# Nanobody substitutions against a Vibrio Hpt domain-containing protein

The target is an Hpt domain-containing protein from Vibrio: MTRFLKLITIYLFLINNKRCSTYMNSDSSLHTQWLTHFPADMQHHMAKVYLETMTEDLEALKEHLHEPKHLLQTVHKIKGGLAQIGLERIHQSALLTEQLGRSDSPLYQTALEKLITDLELSVNDVHHWVAQHT

The starting nanobody, numbered sequentially along its chain: DVQLQASGGGSVQAGGSLRLSCVASQNLSDFYALGWYRQVPGSQRERVALIIAGSAKYAGSVEGRFTISRDNAKNSIYLQMNNLKPEDSAVYYCRARNYYGYWGQGTQVTVSS

Here is the predicted structure of the unmutated complex.
């Protein structure tokens, strides 16, 4: 009896968190779902670290976009961070961008610009997530 | 389109103080990063102070002397600059970032020895 009520409560909590996140901001789930993989008391801290780190990396990418060969180390760092937190769609974008840059592909500049766009969207979504969860 | 109007620059002697202001044309909560940058002739703009995720960050050269703050009701960002040094002389720009980055027009700060 008591164990079944606890299990039902946990299940309803998980469903409500899922529905509440999707219902309130549909684009936030694309770039903020990775936060749910951390304990609830760590999620705000992880979001803050992401915002701080990625804002600096984005500034570096945009500032040196005219010399994209100098950005390979920065792209590599971003790729590693995205893999660790499980932001898979942007991780694939960073992985492709790195491969194109190392091969001197004429598509490197375009891929780099797309990666910057994807990162900007994710930073904006995490920013709104923080506003909604404070 | 977002407009940022910077003001409060001027001339002071070393050891003096100034307060810069920047008024945004929309709510500051729309931006994930708010900051002040400065540029001396012949150099790239450098970040001086940043508000992100509710926390302030500073360049090492100004930490302990400068304070960034915001007033959401006035859509305004401030930079309180204390114990000014001649090397703080620059054009100061406010910046607000969401999907795009927006710059104020700049305000000159001149610190004489």
């Amino acid at each position: 009896m008591t164990r079944f009520l606890k299990l039902i409560t946990i299940y309803l909590f998980l469903i409500n968190n899922k529905r509440c996140s999707t219902y309130m901001n549909s684009d936030s789930s694309l770039h903020t779902q990775w936060l749910t993989h951390f304990p609830a008391d760590m999620q705000h801290h992880m979001a803050k670290v992401y915002l701080e780190t990625m804002t600096e990396d984005l500034e570096a990418l945009k500032e040196h976009l005219h010399e994209p060969k100098h950005l390979l180390q920065t792209v590599h760092k971003i790729k590693g961070g995205l893999a660790q937190i499980g932001l898979e769609r942007i991780h694939q974008s960073a992985l492709l961008t790195e491969q194109l840059g190392r091969s001197d592909s004429p598509l490197y500049q375009t891929a780099l610009e797309k990666l910057i766009t994807d990162l900007e969207l994710s930073v904006n979504d995490v920013h709104h997530w923080v506003a909604q969860h404070t | 389109d977002v407009q940022l109007q910077a003001s409060g620059g001027g001339s002071v002697q070393a050891g003096g103080s100034l307060r810069l202001s920047c008024v945004a044309s929309q709510n500051l909560s729309d931006f994930y990063a708010l900051g002040w940058y400065r540029q001396v002739p012949g150099s790239q703009r450098e970040r001086v102070a940043l508000i992100i995720a509710g926390s302030a960050k500073y360049a090492g050269s100004v930490e302990g002397r400068f304070t960034i703050s915001r007033d959401n009701a006035k859509n305004s960002i401030y930079l309180q600059m204390n114990n000014l040094k001649p090397e703080d002389s620059a054009v100061y720009y406010c910046r607000a970032r969401n999907y795009y980055g927006y710059w104020g027009q700049g305000t000159q700060v001149t610190v004489s020895s």

All structures and effects on binding described here are computed, not measured.

## Round 1: position 30

The nanobody's Asp30, in CDR1, only grazes the target's His127. After changing aspartate 30 to asparagine, how does binding compare with the starting baseline?

It is predicted to be worse, so Asp30 stays. The variant cannot be placed reliably on the target, and such a marginal contact does not explain the loss.

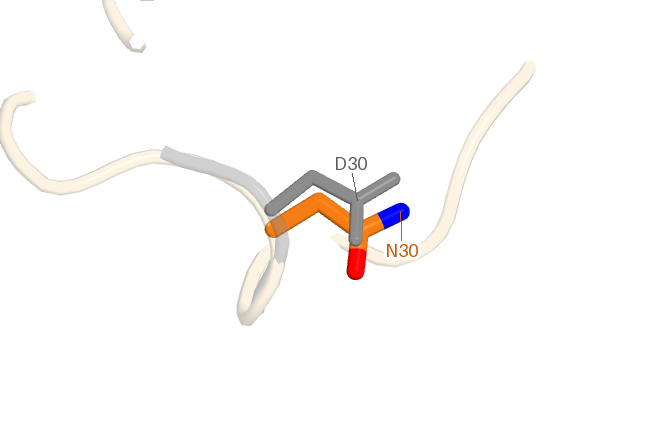
Aspartate 30 to asparagine, with the old side chain gray and the new one orange; target residues, blue in these close-ups, are too distant to appear here. Throughout, dashed lines are the polar contacts of just the one model drawn; the text goes by what most predictions agree on, which may be fewer bonds.

## Round 2: position 98

Asn98, in CDR3, brushes the target's Glu120 and Asn124. Can I order asparagine 98 to tyrosine without losing binding?

No, predicted binding drops, and the substitution is discarded. No dependable binding position emerges. An aromatic ring may be too bulky or too nonpolar for this spot.

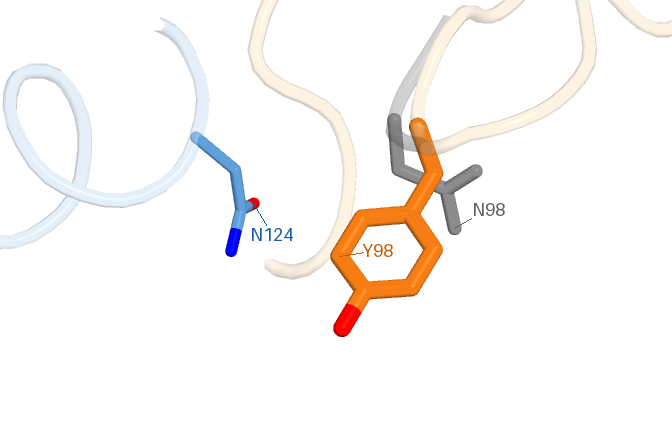
Asparagine 98 to tyrosine, beside the target's Asn124.

## Round 3: position 97

Arg97, in CDR3, forms a salt bridge with the target's Glu120 but also lies near the like-charged Lys62. Does arginine 97 to aspartate disrupt association?

Yes, it is predicted to, so Arg97 remains. The modelled complex becomes uncertain. A negative charge might suit Lys62, but the target's nearby Glu59 and Glu120 would probably repel it.

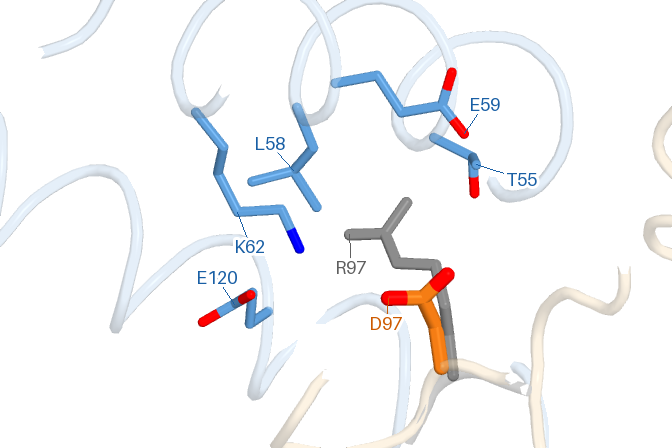
Arginine 97 to aspartate, with the target's Thr55, Leu58, Glu59, Lys62 and Glu120.

## Round 4: position 99

Tyr99, in CDR3, rests against the target's Thr117, Glu120 and Leu121. How does tyrosine 99 to arginine compare with the baseline?

Predicted binding is weaker, and the baseline stands. The variant finds no convincing placement. Arginine is probably a poor partner for the nonpolar Leu121, and it may bring positive charge near the target's Lys62.

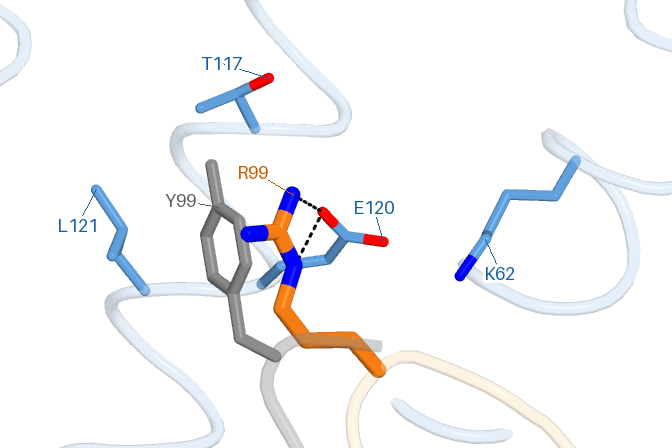
Tyrosine 99 to arginine, with the target's Lys62, Thr117, Glu120 and Leu121.

## Round 5: position 32

Tyr32, in CDR1, hydrogen-bonds to the target's Glu120 and lies against Val123 and His127. Is tyrosine 32 to phenylalanine safe to order?

No, binding is expected to fall, so tyrosine stays. The new contacts cannot be trusted. Phenylalanine lacks only the hydroxyl, which suggests that the hydrogen bond to Glu120 matters.

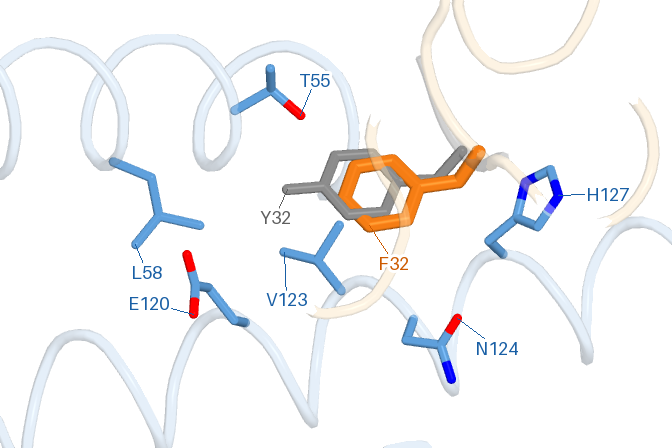
Tyrosine 32 to phenylalanine, among the target's Thr55, Leu58, Glu120, Val123, Asn124 and His127.

## Round 6: position 98

Asn98 makes only light contact with the target's Glu120 and Asn124. Does asparagine 98 to leucine disrupt association?

Yes, modelled association weakens, and Asn98 is retained. The binding arrangement is again unresolved. With tyrosine also losing, larger, less polar side chains seem ill-suited to these polar neighbours.

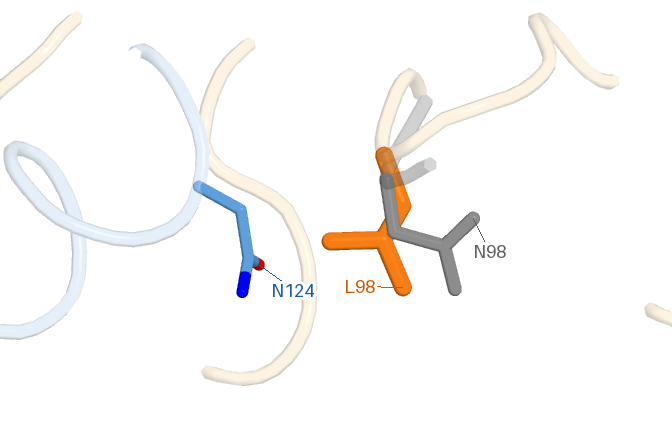
Asparagine 98 to leucine, beside the target's Asn124.

## Round 7: position 95

Arg95, in CDR3, forms a salt bridge with the target's Glu59. How does arginine 95 to threonine compare with the baseline?

It is predicted to bind better and becomes the new baseline. Thr95 has no lasting contact with the target. The nanobody's Arg97 also loses both its salt bridge to Glu120 and its unfavorable closeness to Lys62. These changes do not clearly explain the gain, though removing a long, charged side chain may let the loop settle more comfortably.

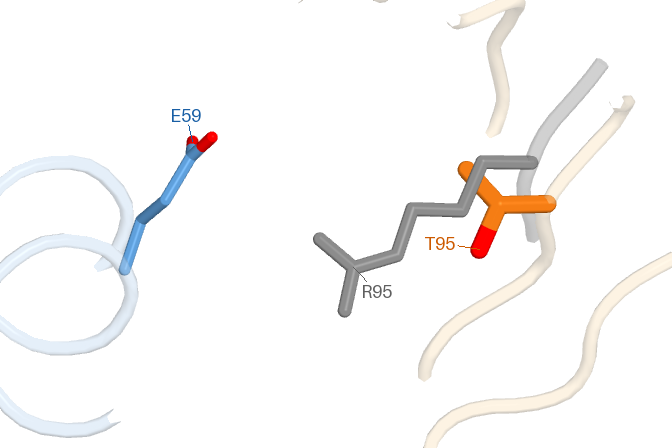
Arginine 95 to threonine, with the target's Glu59.

## Round 8: position 99

Tyr99 covers the target's Thr117, Glu120 and Leu121. Can I order tyrosine 99 to valine without worrying about binding?

Yes, predicted binding improves, and Val99 joins Thr95 in the baseline. Valine keeps the contact with Leu121, gives up Thr117 and Glu120, and meets Asn124. A compact hydrophobic group appears to fit here better than a large ring or the long, charged arginine.

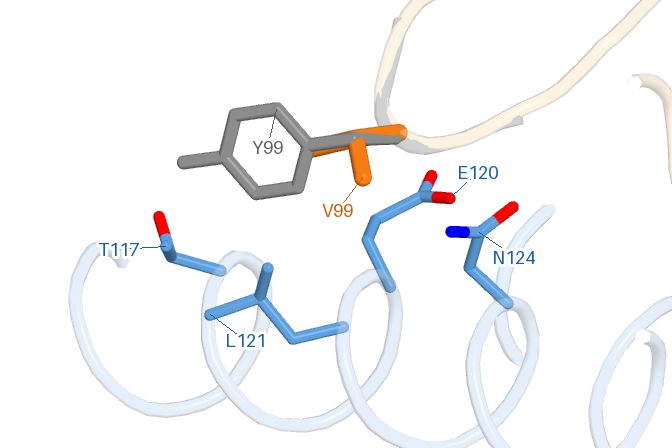
Tyrosine 99 to valine, with the target's Thr117, Glu120, Leu121 and Asn124.

## Round 9: positions 52 and 53

In CDR2, Ile52 sits against the target's Leu51, Glu52 and Thr55, while Ala53 touches Lys48. Do isoleucine 52 to leucine and alanine 53 to tyrosine together disrupt association?

Yes, severely in the prediction, and neither is kept. No credible complex forms in the model. The added ring may crowd the target's helix, or leucine may have the wrong shape, but the two effects cannot be separated.

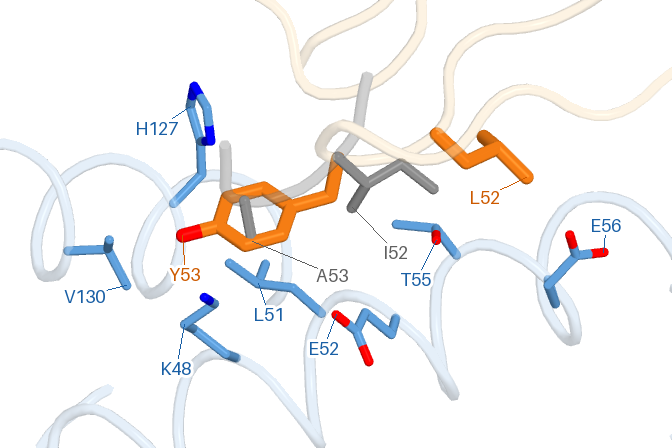
Isoleucine 52 to leucine and alanine 53 to tyrosine, with target residues including Lys48, Leu51, Glu52 and Thr55.

## Round 10: position 32

Tyr32 now contacts the target's Thr55, Val123 and His127 and still hydrogen-bonds to Glu120. How does tyrosine 32 to threonine compare with the baseline?

Predicted binding is far worse, so Tyr32 stays. The variant's placement is unreliable. Threonine has a hydroxyl, but is probably too short to reach Glu120 or fill the ring's space.

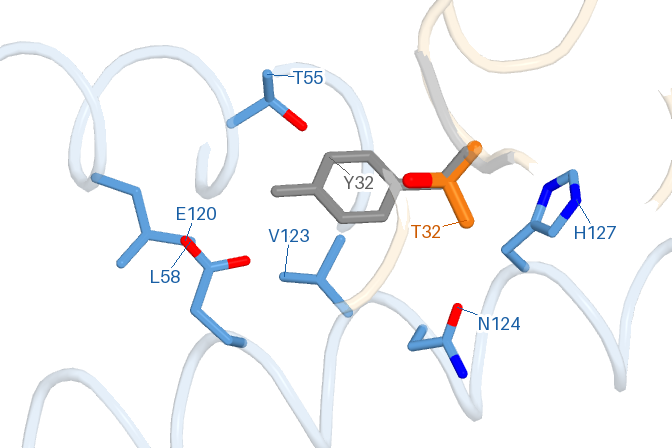
Tyrosine 32 to threonine, laid onto the earlier design's pose, with target residues including Thr55, Glu120, Val123 and His127.

## Round 11: position 57

Lys57, in CDR2, leans on the target's Glu52 and forms a salt bridge with it. Is lysine 57 to tryptophan safe to order?

No, binding is expected to drop sharply, and lysine is retained. The model leaves the complex in doubt. A bulky, neutral ring cannot form the salt bridge and probably suits this acidic patch poorly.

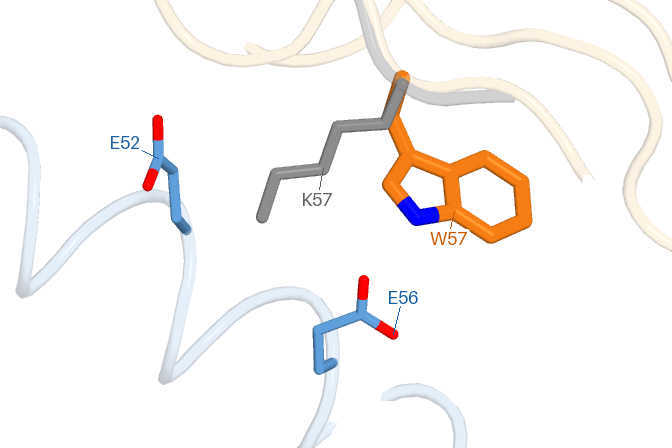
Lysine 57 to tryptophan, laid onto the earlier design's pose, with the target's Glu52 and Glu56.

## Round 12: position 32

Tyr32 spans the target's Thr55, Val123 and His127, with its hydrogen bond to Glu120. Does tyrosine 32 to valine disrupt association?

Yes, the predicted loss is large, and the baseline holds. No trustworthy contacts can be assigned. Taken with phenylalanine and threonine, this suggests that the site needs both the ring and the hydroxyl at its tip.

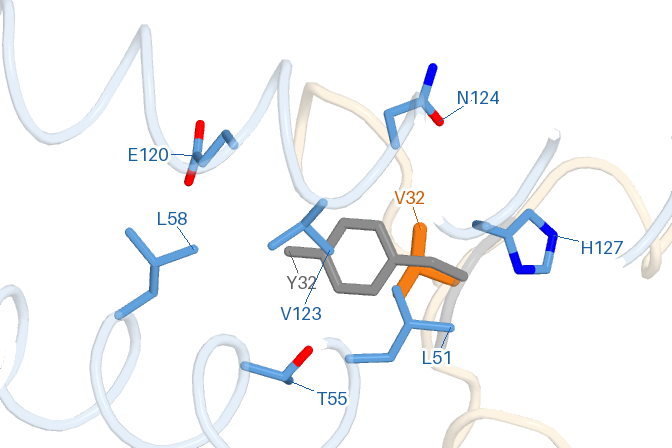
Tyrosine 32 to valine, with target residues including Thr55, Glu120, Val123 and His127.

## Round 13: position 55

Ser55, in CDR2, just skims the target's Glu52 in the current baseline. How does serine 55 to isoleucine compare?

It is predicted to bind far worse and is set aside. Ile55 also only skims Glu52, but other contacts shift. The nanobody's Tyr32 gains contact with Asn124 while losing its hydrogen bond to Glu120, and its framework Arg47 loses a salt bridge to Glu59. The bulkier residue may nudge the nanobody out of alignment.

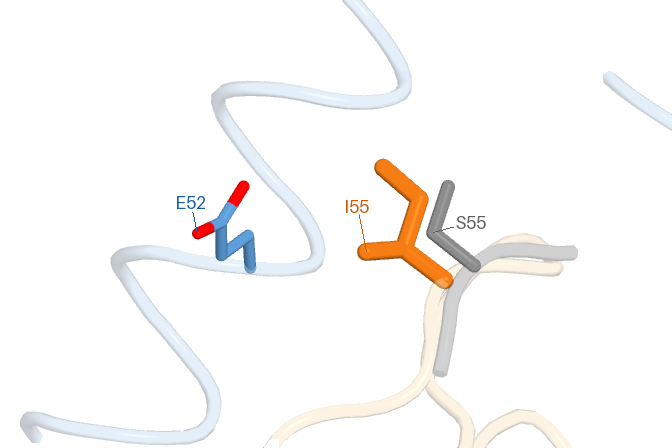
Serine 55 to isoleucine, beside the target's Glu52.

## Round 14: positions 29 and 52

Ser29, in CDR1, makes a backbone hydrogen bond to the target's His127, and Ile52 contacts Leu51, Glu52 and Thr55. Can I order serine 29 to asparagine with isoleucine 52 to valine and keep binding?

Yes, predicted binding improves greatly, and both enter the baseline. Asn29 preserves the backbone bond and Val52 touches the same target residues, so the contacts do not explain the gain. The smaller valine might fit more snugly, but neither substitution can be credited alone.

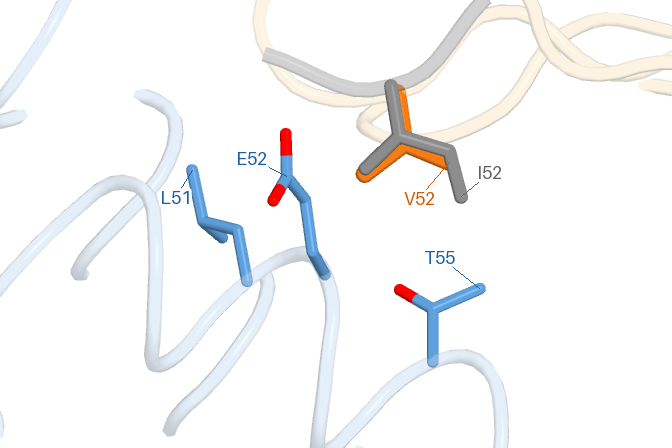
Isoleucine 52 to valine, with the target's Leu51, Glu52 and Thr55.

## Round 15: position 95

Thr95 makes no persistent contact with the target. Does threonine 95 to asparagine disrupt association?

No, predicted association strengthens, and Asn95 is carried forward. It has no stable contact with the target either. The benefit is probably indirect, perhaps through the shape of CDR3.

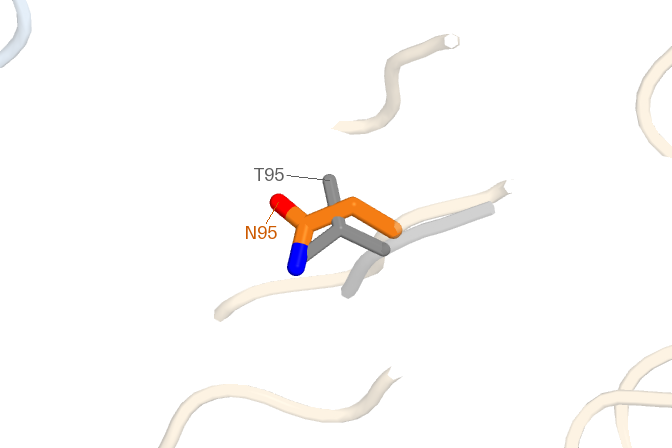
Threonine 95 to asparagine, with no target residue near enough to draw.

## Round 16: position 98

Asn98 still lies at the fringe of the target's Glu120 and Asn124. How does asparagine 98 to serine compare with the baseline?

Predicted binding is about the same, so Asn98 stays. Serine makes the same faint contacts. Small polar residues seem to be tolerated here, whereas tyrosine and leucine lose ground.

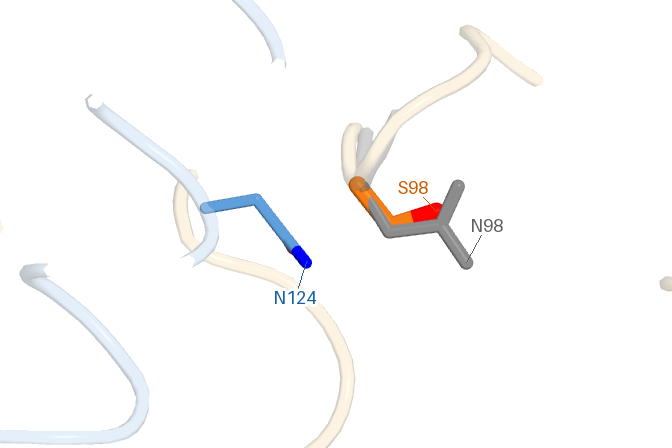
Asparagine 98 to serine, beside the target's Asn124.

## What does this target want from a binder?

The best design carries serine 29 to asparagine, isoleucine 52 to valine, arginine 95 to asparagine and tyrosine 99 to valine. It is predicted to bind far better than the start, with a confidently modelled interface.

Its sequence: DVQLQASGGGSVQAGGSLRLSCVASQNLNDFYALGWYRQVPGSQRERVALIVAGSAKYAGSVEGRFTISRDNAKNSIYLQMNNLKPEDSAVYYCNARNVYGYWGQGTQVTVSS

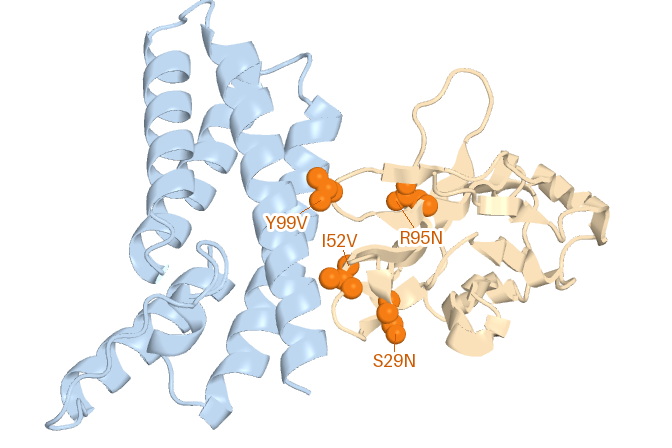
The final complex, with the target pale blue, the nanobody pale orange and the side chains that differ from the start as orange spheres.

The site is helical and rich in glutamate, with nonpolar patches. The predictions favor tyrosine at nanobody position 32, where it contacts the target's Thr55, Val123 and His127 and hydrogen-bonds to Glu120. Nearby, the nanobody's Asn29 and Phe31 hold His127 through backbone hydrogen bonds.

Along the acidic stretch, the favored design offers positive charges and a hydrogen-bond donor. Its Arg47 pairs with the target's Glu56 and Glu59, its Lys57 now pairs with Glu56, and its framework Tyr37 bonds to Glu59. Compact hydrophobic residues cover the nonpolar patches: Val52 and Ala53 at the target's Leu51, and Val99 at Leu121. Modest, neutral polar residues suit nanobody positions 95 and 98.

The predictions argue against replacing Tyr32, adding hydrophobic bulk at 55, 57 or 98, or combining Leu52 with Tyr53. They also disfavor asparagine at 30, arginine at 99 and aspartate at 97, even though Arg97 again lies near the target's Lys62 in the final model. A salt bridge is not always worth keeping, since predicted binding improves when Arg95 is replaced.